Interviewer: A tyrosine stands among arginines on one helix of our target, a DUF433 domain-containing protein from an Acidobacteriota bacterium. The binder is an antibody Fv, with heavy (HC) and light (LC) chains each numbered sequentially.

The target: MAVAATSYEHIAIDENGVPQIVGANTKVVEVVVHMRASGISAEQLAVELPHLTPAQIHSAMAYYWDHKDELDADVARRREYAERMRREMGQPPIVGKLRQQGLI

The starting binder: VH: EVQLVESGGGLVQPGRSLKLSCLASGSIFEELLMKWIRQAPGKGLEWVASIYGDGGSTYYADTVKGRFTISRDNARNTLYLQMTSLRSEDTALYYCAANFFVDPSRGLGFWGPGTVVTVSS VL: EIVLTQSPTTMAASPGEKVTLNCLASSSVSLMTWYQQKSGASPKLWIYGTSNLASGVPNRFSGSGSGTSYSLAISSMEAEDVATYYCLHEIFFGPVTFGAGTKLELK

Modelled complex:
């Protein structure tokens, strides 16, 4: 819903202030996270993601580089949460049961 | 720990509708990338739909596009699959599965036990 | 669309035998994920990012591959390894493709 245009072809801001690719229902941060997770170039990503055009991906990456500090901080915050949750999942089942019952 | 529990399956006639739910606990729901995966009796796994934590990014398999809608209610920690125009080939065990959005290469680490949908006359 | 072809469709192995399950992609992919599913149970994440073992997976398992050819190996078969194994190429915000599975049985 309601989006604001940017100076980047294919990139608009959604109602929550989040940069997204117009017409693809994909956020800029999602492209960045995918590229980092797979270790591939933007050109290779365009081959793997047939719902996105090369122009859309390159525009998202241009936007990312111009707003790098902000987007990197968002990614880092989310990664920290994920790592914390993974550490909590590593607790033995008996420890979790005891904590739930208030015994430790 | 993240736990997922599906509900809402049942026996329905072709052409009818069902809404599946998946309740998540043990994490901030908005950080989860969530998917519906189904498995027909005696068959393999089939992806149905995916949704990101903020509910803005949704994706569908061609076999369900236009008939199924994935959505989420972050306040209730619940994922939904609205199914319409059901067909006999939609008969399957429907799994809710999740991963943390930020680490997509880690795979779907959390799965519910599934809810059975049977579409039969 | 990427098609994943798993081979063999079924395989039987004796305890202690080396097992190799294959997954062939119709075009080059960057990563492969594997799931183990025992009869009557939900799938479990087994190997992610091509070669990383998920939590709780025994060290006798390994994953490898690149491009179009990927494999899951068990250095020494055990009875608890009886299951169906699915390979998956995951585009986390786009299409997801599962292989048809390889059923591993105890000989």
């Amino acid at each position: 819903m309601a989006v604001a245009a940017t100076s980047y072809e294919h990139i608009a801001i959604d109602e929550n202030g989040v940069p997204q690719i117009v017409g693809a229902n994909t956020k800029v941060v999602e492209v960045v996270v995918h590229m980092r997770a797979s270790g591939i170039s933007a050109e290779q990503l365009a081959v793997e993601l047939p719902h996105l055009t090369p122009a859309q991906i390159h525009s998202a990456m241009a936007y990312y580089w111009d707003h790098k500090d902000e987007l990197d901080a968002d990614v880092a915050r989310r990664r920290e949460y994920a790592e914390r949750m993974r550490r909590e999942m590593g607790q033995p089942p008996i420890v979790g049961k005891l904590r739930q019952q208030g015994l430790i | 720990e993240v736990q997922l529990v599906e509900s809402g399956g049942g026996l329905v006639q072709p052409g009818r509708s069902l809404k599946l739910s998946c309740l998540a606990s043990g994490s901030i729901f908005e950080e989860l990338l969530m998917k519906w995966i189904r498995q027909a009796p005696g068959k393999g796994l089939e992806w149905v739909a995916s949704i990101y934590g903020d509910g803005g990014s949704t994706y569908y398999a061609d076999t369900v596009k236009g008939r199924f809608t994935i959505s989420r209610d972050n306040a209730r920690n619940t994922l939904y699959l609205q199914m319409t125009s059901l067909r006999s080939e939609d008969t399957a065990l429907y799994y809710c599965a999740a991963n943390f959005f930020v680490d997509p290469s880690r795979g779907l680490g959390f799965w519910g036990p599934g809810t059975v949908v049977t579409v039969s006359s | 669309e990427i098609v994943l072809t798993q081979s063999p469709t079924t395989m039987a192995a004796s305890p202690g035998e080396k097992v190799t399950l294959n997954c062939l992609a119709s075009s080059s992919v960057s990563l492969m994920t594997w799931y183990q599913q025992k009869s009557g149970a939900s799938p479990k994440l087994w190997i992610y990012g091509t070669s990383n073992l998920a939590s709780g997976v025994p060290n006798r398992f390994s994953g490898s591959g690149s491009g179009t050819s990927y494999s899951l190996a068990i250095s020494s078969m055990e009875a608890e390894d009886v299951a169906t194994y699915y390979c998956l190429h995951e585009i986390f915000f786009g299409p997801v493709t599962f292989g048809a599975g390889t059923k591993l049985e105890l000989k």

Designer: All the structures and effects here are expected from modelling, not measured, and real binding may differ.

Interviewer: The first trial pairs HC Y52S in CDR-H2 with LC I91P in CDR-L3. Y52 grazes target E30, and I91 rests against target L49. Beneficial, detrimental or neutral?

Designer: Neutral, by prediction, so the starting design remains the incumbent. S52 still grazes target E30, P91 leans on target E48, and LC F93 loses target L49. In this pose, neither original side chain seems essential.

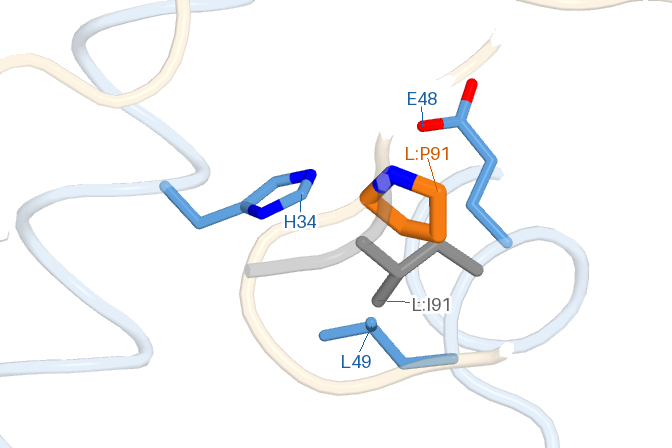
LC I91P near target H34, E48 and L49, with the old side chain gray, the new one orange and target residues blue. Dashes in these pictures mark polar contacts in a single prediction; the discussion ignores those that don't recur across predictions.

Interviewer: In CDR-H3, HC F100 lies against target Y81, A82 and M85, and HC F101 against target E30 and R78. Does F100V with F101D impair binding?

Designer: Yes, severely, the prediction says. The variant cannot be placed reliably, so its contacts are unknown. Two broad rings give way to a small branch and a charge, probably sacrificing much of the packing against the helices.

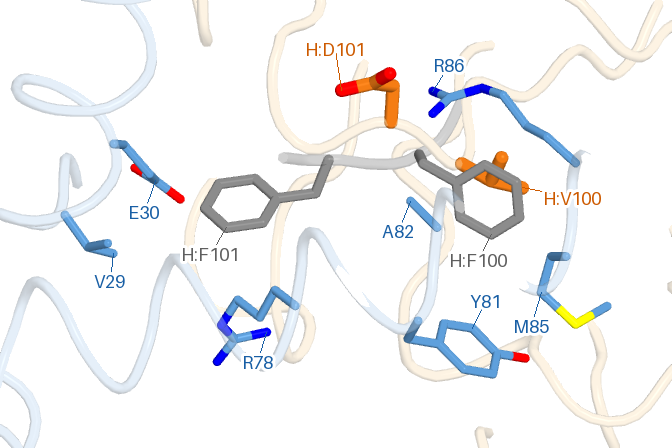
HC F100V and F101D laid onto the earlier pose, near target E30, R78, Y81 and M85.

Interviewer: In CDR-H1, HC I28 and E31 both touch target Y81. I28 also hydrogen-bonds to it through the backbone, and E31 forms a salt bridge with target R78. Summarise I28E with E31R.

Designer: Reduced predicted binding, with no trustworthy pose. Arginine may be repelled by target R78, and glutamate may suit the tyrosine's ring less than isoleucine does. Either could be responsible.

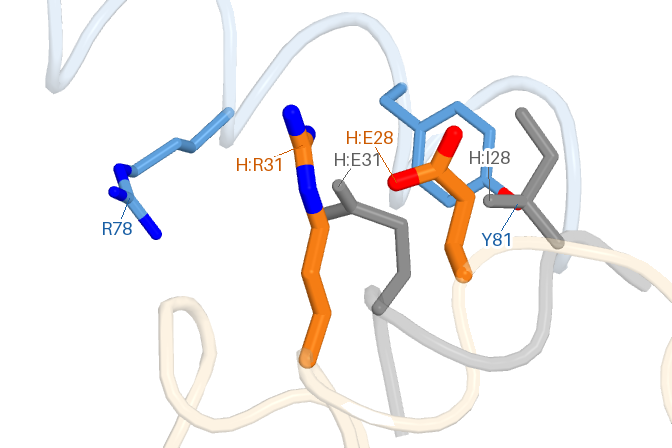
HC I28E and E31R beside target R78 and Y81.

Interviewer: Now HC F100M with D103N. F100 covers the target Y81 patch, while D103 forms salt bridges with target R79 and R86. Would this outcompete the incumbent?

Designer: No, it is predicted to lose, and its placement is uncertain. Methionine lacks the flat ring, and asparagine lacks the charge that plausibly holds those arginines.

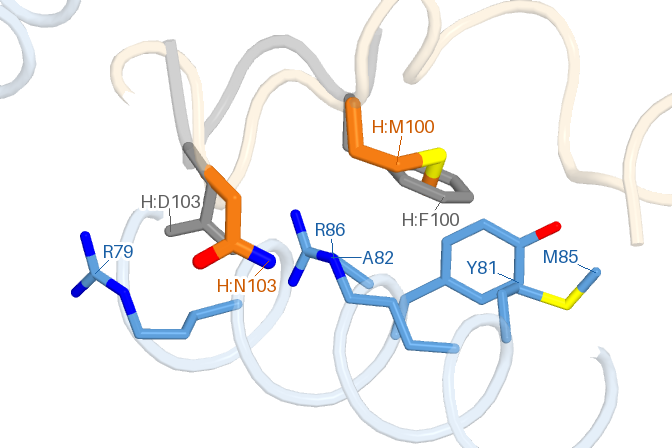
HC F100M and D103N laid onto the earlier pose, near target R79, Y81, M85 and R86.

Interviewer: LC F93, in CDR-L3, touches target T26, E30, H34, L49 and H51. Is F93L worse?

Designer: No, they're comparable in the model, and F93 stays. Leucine keeps only target H34 and L49, suggesting that a smaller hydrophobic group supplies what matters here.

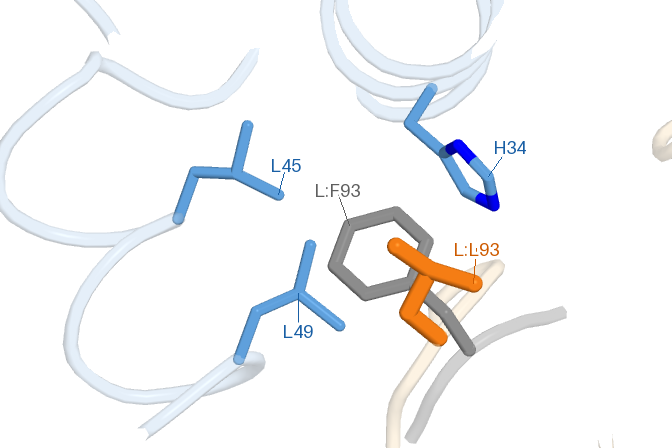
LC F93L near target H34 and L49, with the old binder laid onto the new pose.

Interviewer: In CDR-H3, HC P104 sits against target V33 and A37, and HC S105 against A37. Is P104A with S105P a gain-of-binding variant?

Designer: No, predicted binding is neutral, and neither is kept. Both new residues only brush target A37, so close packing here may contribute little.

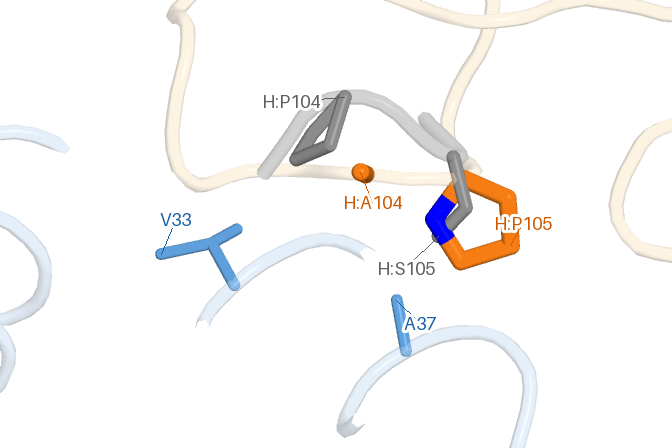
HC P104A and S105P beside target V33 and A37.

Interviewer: HC D54, in CDR-H2, forms a salt bridge with target K27 but lies near the like-charged target D14. LC G94, in CDR-L3, has no stable contact. How would you label HC D54S with LC G94T?

Designer: Beneficial, by a large predicted margin, making this the incumbent. The pose shifts. S54 nestles against target N25, hydrogen-bonds to it through the backbone, and also bonds to target E30. HC G56 and S57 give up bonds to N25, and HC P104 leaves target A37. A small neutral hydroxyl probably suits the nearby acids better than aspartate. T94 makes no lasting contact, but could matter by shaping its loop.

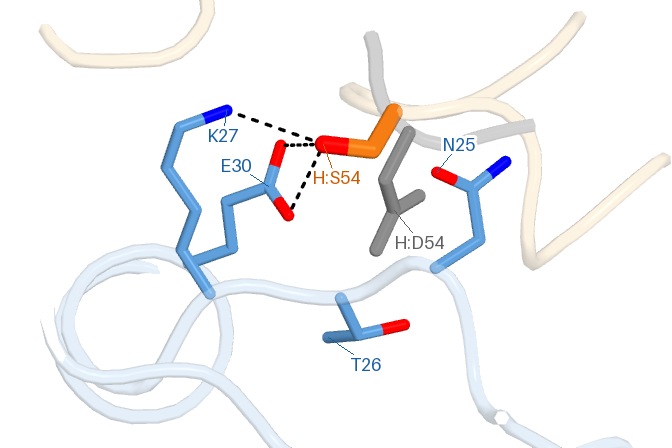
HC D54S near target N25, K27 and E30, with the old binder laid onto the new pose.

Interviewer: HC G53, in CDR-H2, skims target E30, and HC G109, in CDR-H3, skims target M89. Does G53D with G109N impair binding?

Designer: Yes, heavily, in the prediction. The pose moves, and D53 reaches target R78 but also sits near the negative target E30. N109 finds no steady partner. Repulsion or lost glycine flexibility may outweigh the salt bridge and the new hydrogen bonds from HC S57 and Y59.

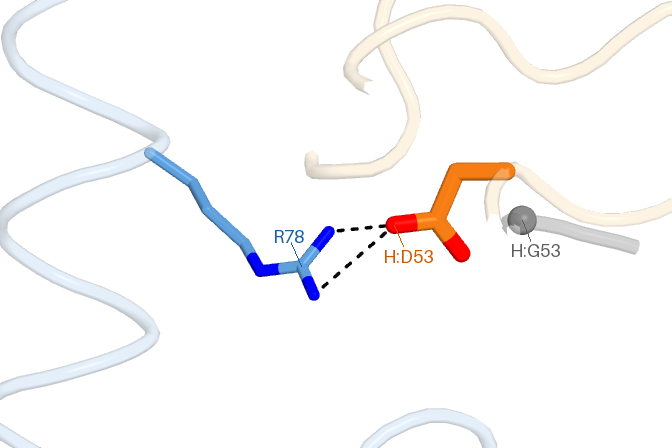
HC G53D near target R78, with the old binder laid onto the new pose.

Interviewer: HC F101 presses against target E30 in the incumbent. Summarise the consequence of F101S alone.

Designer: Greatly reduced predicted binding. Serine hydrogen-bonds to target E30, but that apparently cannot replace the ring's bulk. This single change isolates the importance of F101, and fits the earlier loss involving aspartate there.

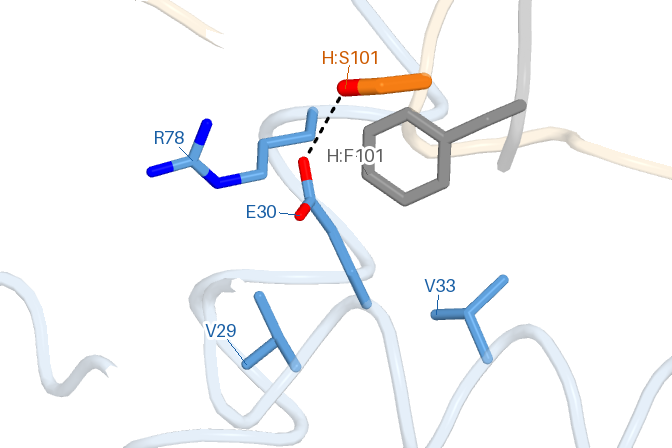
HC F101S among target V29, E30, V33 and R78.

Interviewer: The binder has its own E30, in CDR-H1, in marginal contact with target K27. Would HC E30D outcompete the incumbent?

Designer: Yes, it is predicted to, and it becomes the incumbent. D30 forms a salt bridge with target K27. The charge is unchanged, so the shorter side chain probably positions it better.

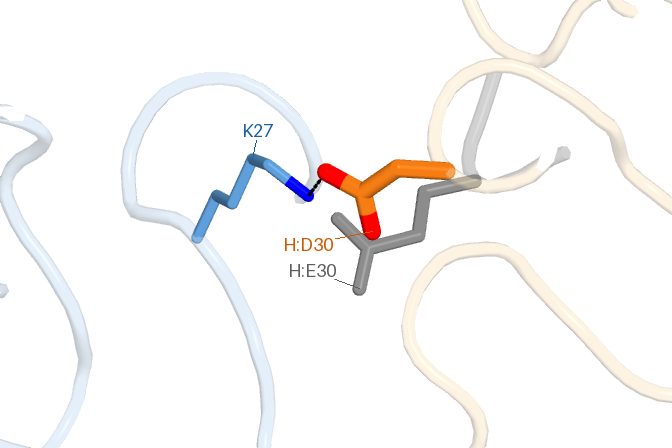
HC E30D beside target K27.

Interviewer: HC G109 hardly reaches target M89, while LC F92, in CDR-L3, lies against target H34, A37 and S38. Is HC G109R with LC F92Y worse?

Designer: Yes, predicted binding is worse. Y92 touches target V33, H34 and A37, and R109 still only skims M89. HC D103 loses its bridge to target R79, and HC R106 its packing against target R86. Extra positive charge may be unwelcome by this arginine-rich helix, though the tyrosine could share the blame.

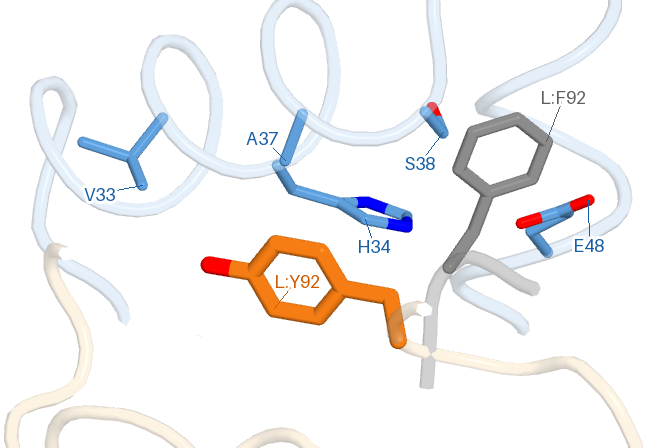
LC F92Y near target V33, H34, A37 and S38.

Interviewer: HC D30 pairs with target K27. HC Y59, in CDR-H2, rests on target E48 and hydrogen-bonds to its backbone. Does D30E with Y59N gain binding?

Designer: No, it is predicted to be neutral, so the incumbent stands. The K27 bridge disappears and N59 only grazes E48, while HC Y52 gains a hydrogen bond to target H34. That might compensate, but the contacts don't fully explain why undoing a helpful change is tolerated.

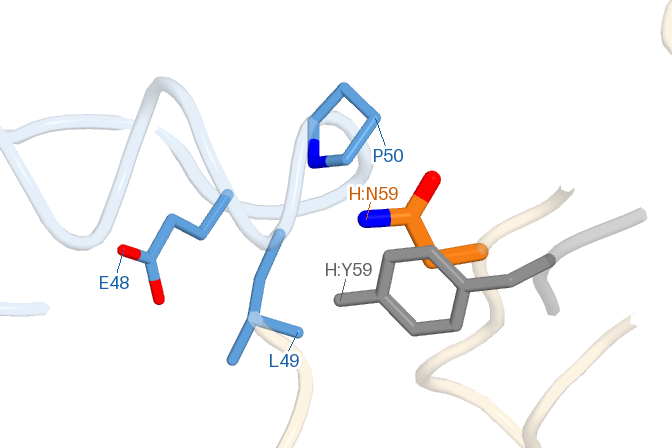
HC Y59N near target E48, L49 and P50.

Interviewer: HC F100 covers target Y81, A82 and M85. HC R106, also in CDR-H3, bridges to target E83 and lies against the like-charged target R86. Which label fits F100N with R106Y?

Designer: Detrimental, by prediction. N100 retains only target A82, and Y106 keeps R86 but loses the salt bridge. HC S54 also loses hydrogen bonds to target K27 and E30. Reduced hydrophobic coverage is a likely contributor, though the changes aren't separated.

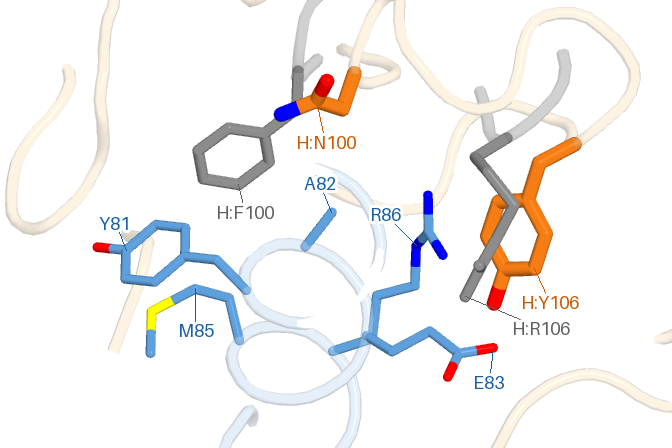
HC F100N and R106Y along target Y81, A82, E83, M85 and R86.

Interviewer: HC L33, in CDR-H1, has no stable target contact, and HC G109 just brushes target M89. Does L33Q with G109D impair binding?

Designer: No, it improves predicted binding, and both enter the incumbent. D109 lies against target R86 and forms a salt bridge, while HC N99 loses its hydrogen bond there. HC V2 and I28 gain target M85, and HC D30 gains a bridge to target R78. Charge pairing would fit the poorer variants carrying asparagine or arginine at 109, but all were paired changes. Q33, still without a steady contact, might help indirectly.

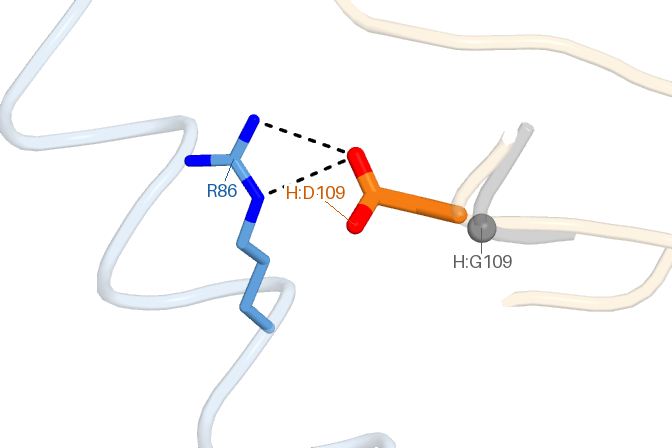
HC G109D beside target R86.

Interviewer: HC S54 hydrogen-bonds to target K27 and E30, and HC R106 engages target E83 and R86. Summarise S54N with R106S.

Designer: Reduced binding is expected. N54 rests against target N25 without those hydrogen bonds, and S106 loses E83 and scarcely reaches R86. Other contacts rearrange, with HC D30 losing target R78 and HC Y52 its bond to target H34. Both changes remove polar pairings, so either may be costly.

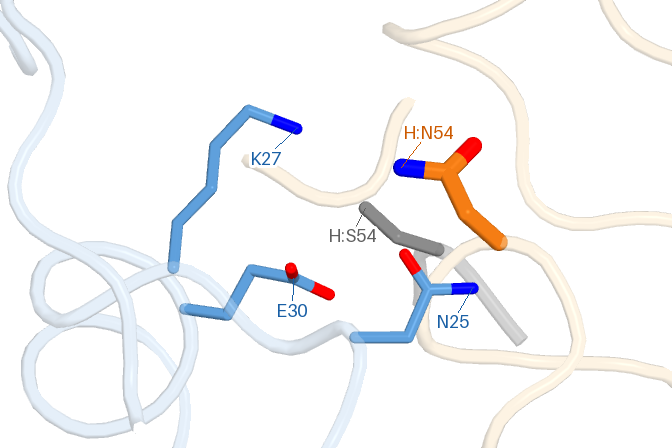
HC S54N near target N25, K27 and E30.

Interviewer: HC S57, in CDR-H2, sits against target H51, hydrogen-bonding through side chain and backbone. LC S55, in CDR-L2, grazes target R86 and G90. Would HC S57R with LC S55H outcompete the incumbent?

Designer: No, it is predicted to lose badly. R57 only skims target P50 and H51, and LC H55 has no steady contact. The same HC D30 and Y52 bonds vanish, along with HC I28's hold on target M85. Arginine is probably too long to reproduce serine's close fit, though the histidine may contribute.

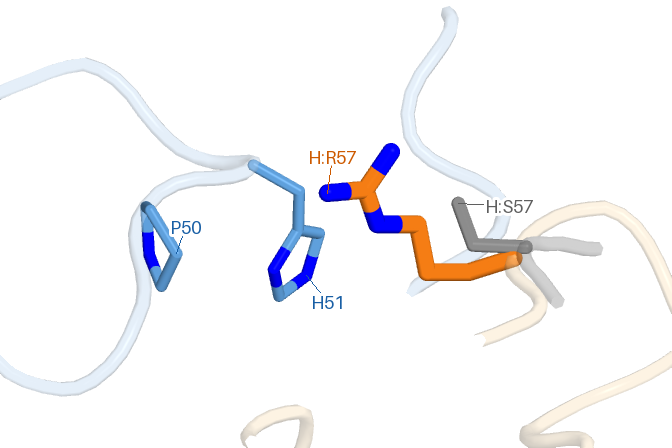
HC S57R near target P50 and H51, with the old binder laid onto the new pose.

Interviewer: HC Y52 now lies against target H34, L49 and H51, hydrogen-bonding to H34 and the backbone of target E30. HC S54 bonds to target K27 and E30. Is Y52S with S54D worse?

Designer: Yes, far worse in the prediction. The pose shifts, S52 has no lasting contact, and D54 bonds to target T26 instead. CDR-H1 also loses contacts along the Y81 helix. Y52S was tolerated in the first trial, when the tyrosine did little, so its value probably depends on the pose. Restoring aspartate near the target's acids may hurt too.

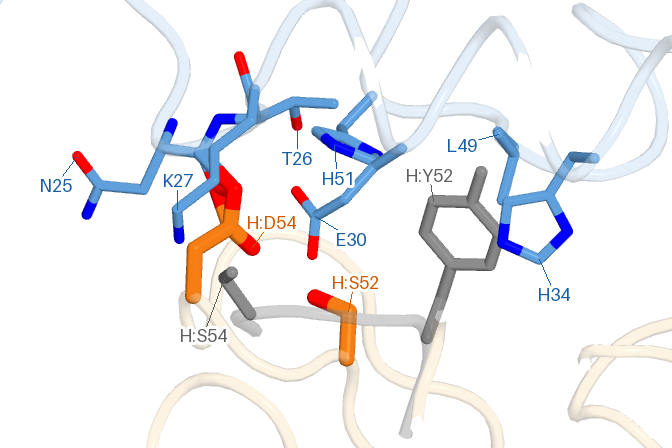
HC Y52S and S54D near target T26, K27, E30, H34, L49 and H51.

Interviewer: Which design is best overall?

Designer: The one carrying HC E30D, L33Q, D54S and G109D with LC G94T. Its interface is modelled with confidence, and its predicted binding is far better than the start's.

Its sequence: VH: EVQLVESGGGLVQPGRSLKLSCLASGSIFDELQMKWIRQAPGKGLEWVASIYGSGGSTYYADTVKGRFTISRDNARNTLYLQMTSLRSEDTALYYCAANFFVDPSRGLDFWGPGTVVTVSS VL: EIVLTQSPTTMAASPGEKVTLNCLASSSVSLMTWYQQKSGASPKLWIYGTSNLASGVPNRFSGSGSGTSYSLAISSMEAEDVATYYCLHEIFFTPVTFGAGTKLELK

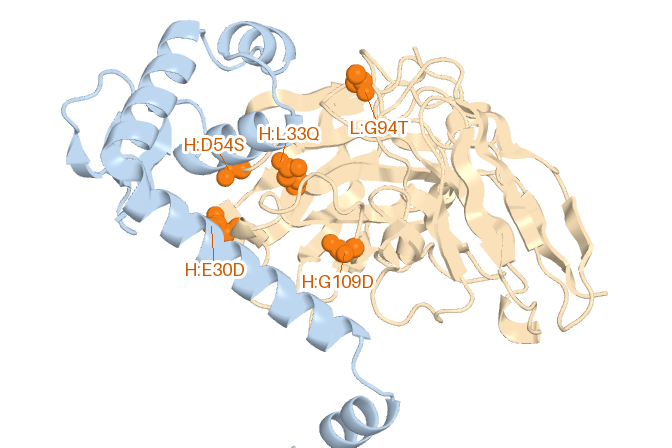
The final complex, with the target pale blue, the binder pale orange and side chains that differ from the start as orange spheres.

Interviewer: What does this target want from a binder?

Designer: The predictions favor an aromatic core bordered by well-placed acids. HC F101, against target V29, E30 and R78, has the clearest support, and HC F100 covers target Y81, A82 and M85. Around them, HC D30, E31, D103 and D109 meet target K27, R78, R79 and R86, while HC R106 answers target E83.

In CDR-H2, they favor small hydroxyls at HC 54 and 57, facing target E30 and H51, and tyrosine at HC 52 beside target H34. LC 93 tolerates leucine, and HC 104 and 105 appear forgiving, at least in the starting pose.

Mostly on evidence from paired changes, they disfavor arginine at HC 31 or 109, bulk at HC 57, and aspartate at HC 53 or 54 near the target's own acids. Above all, avoid trading the CDR-H3 rings for small polar groups, even when a new hydrogen bond results.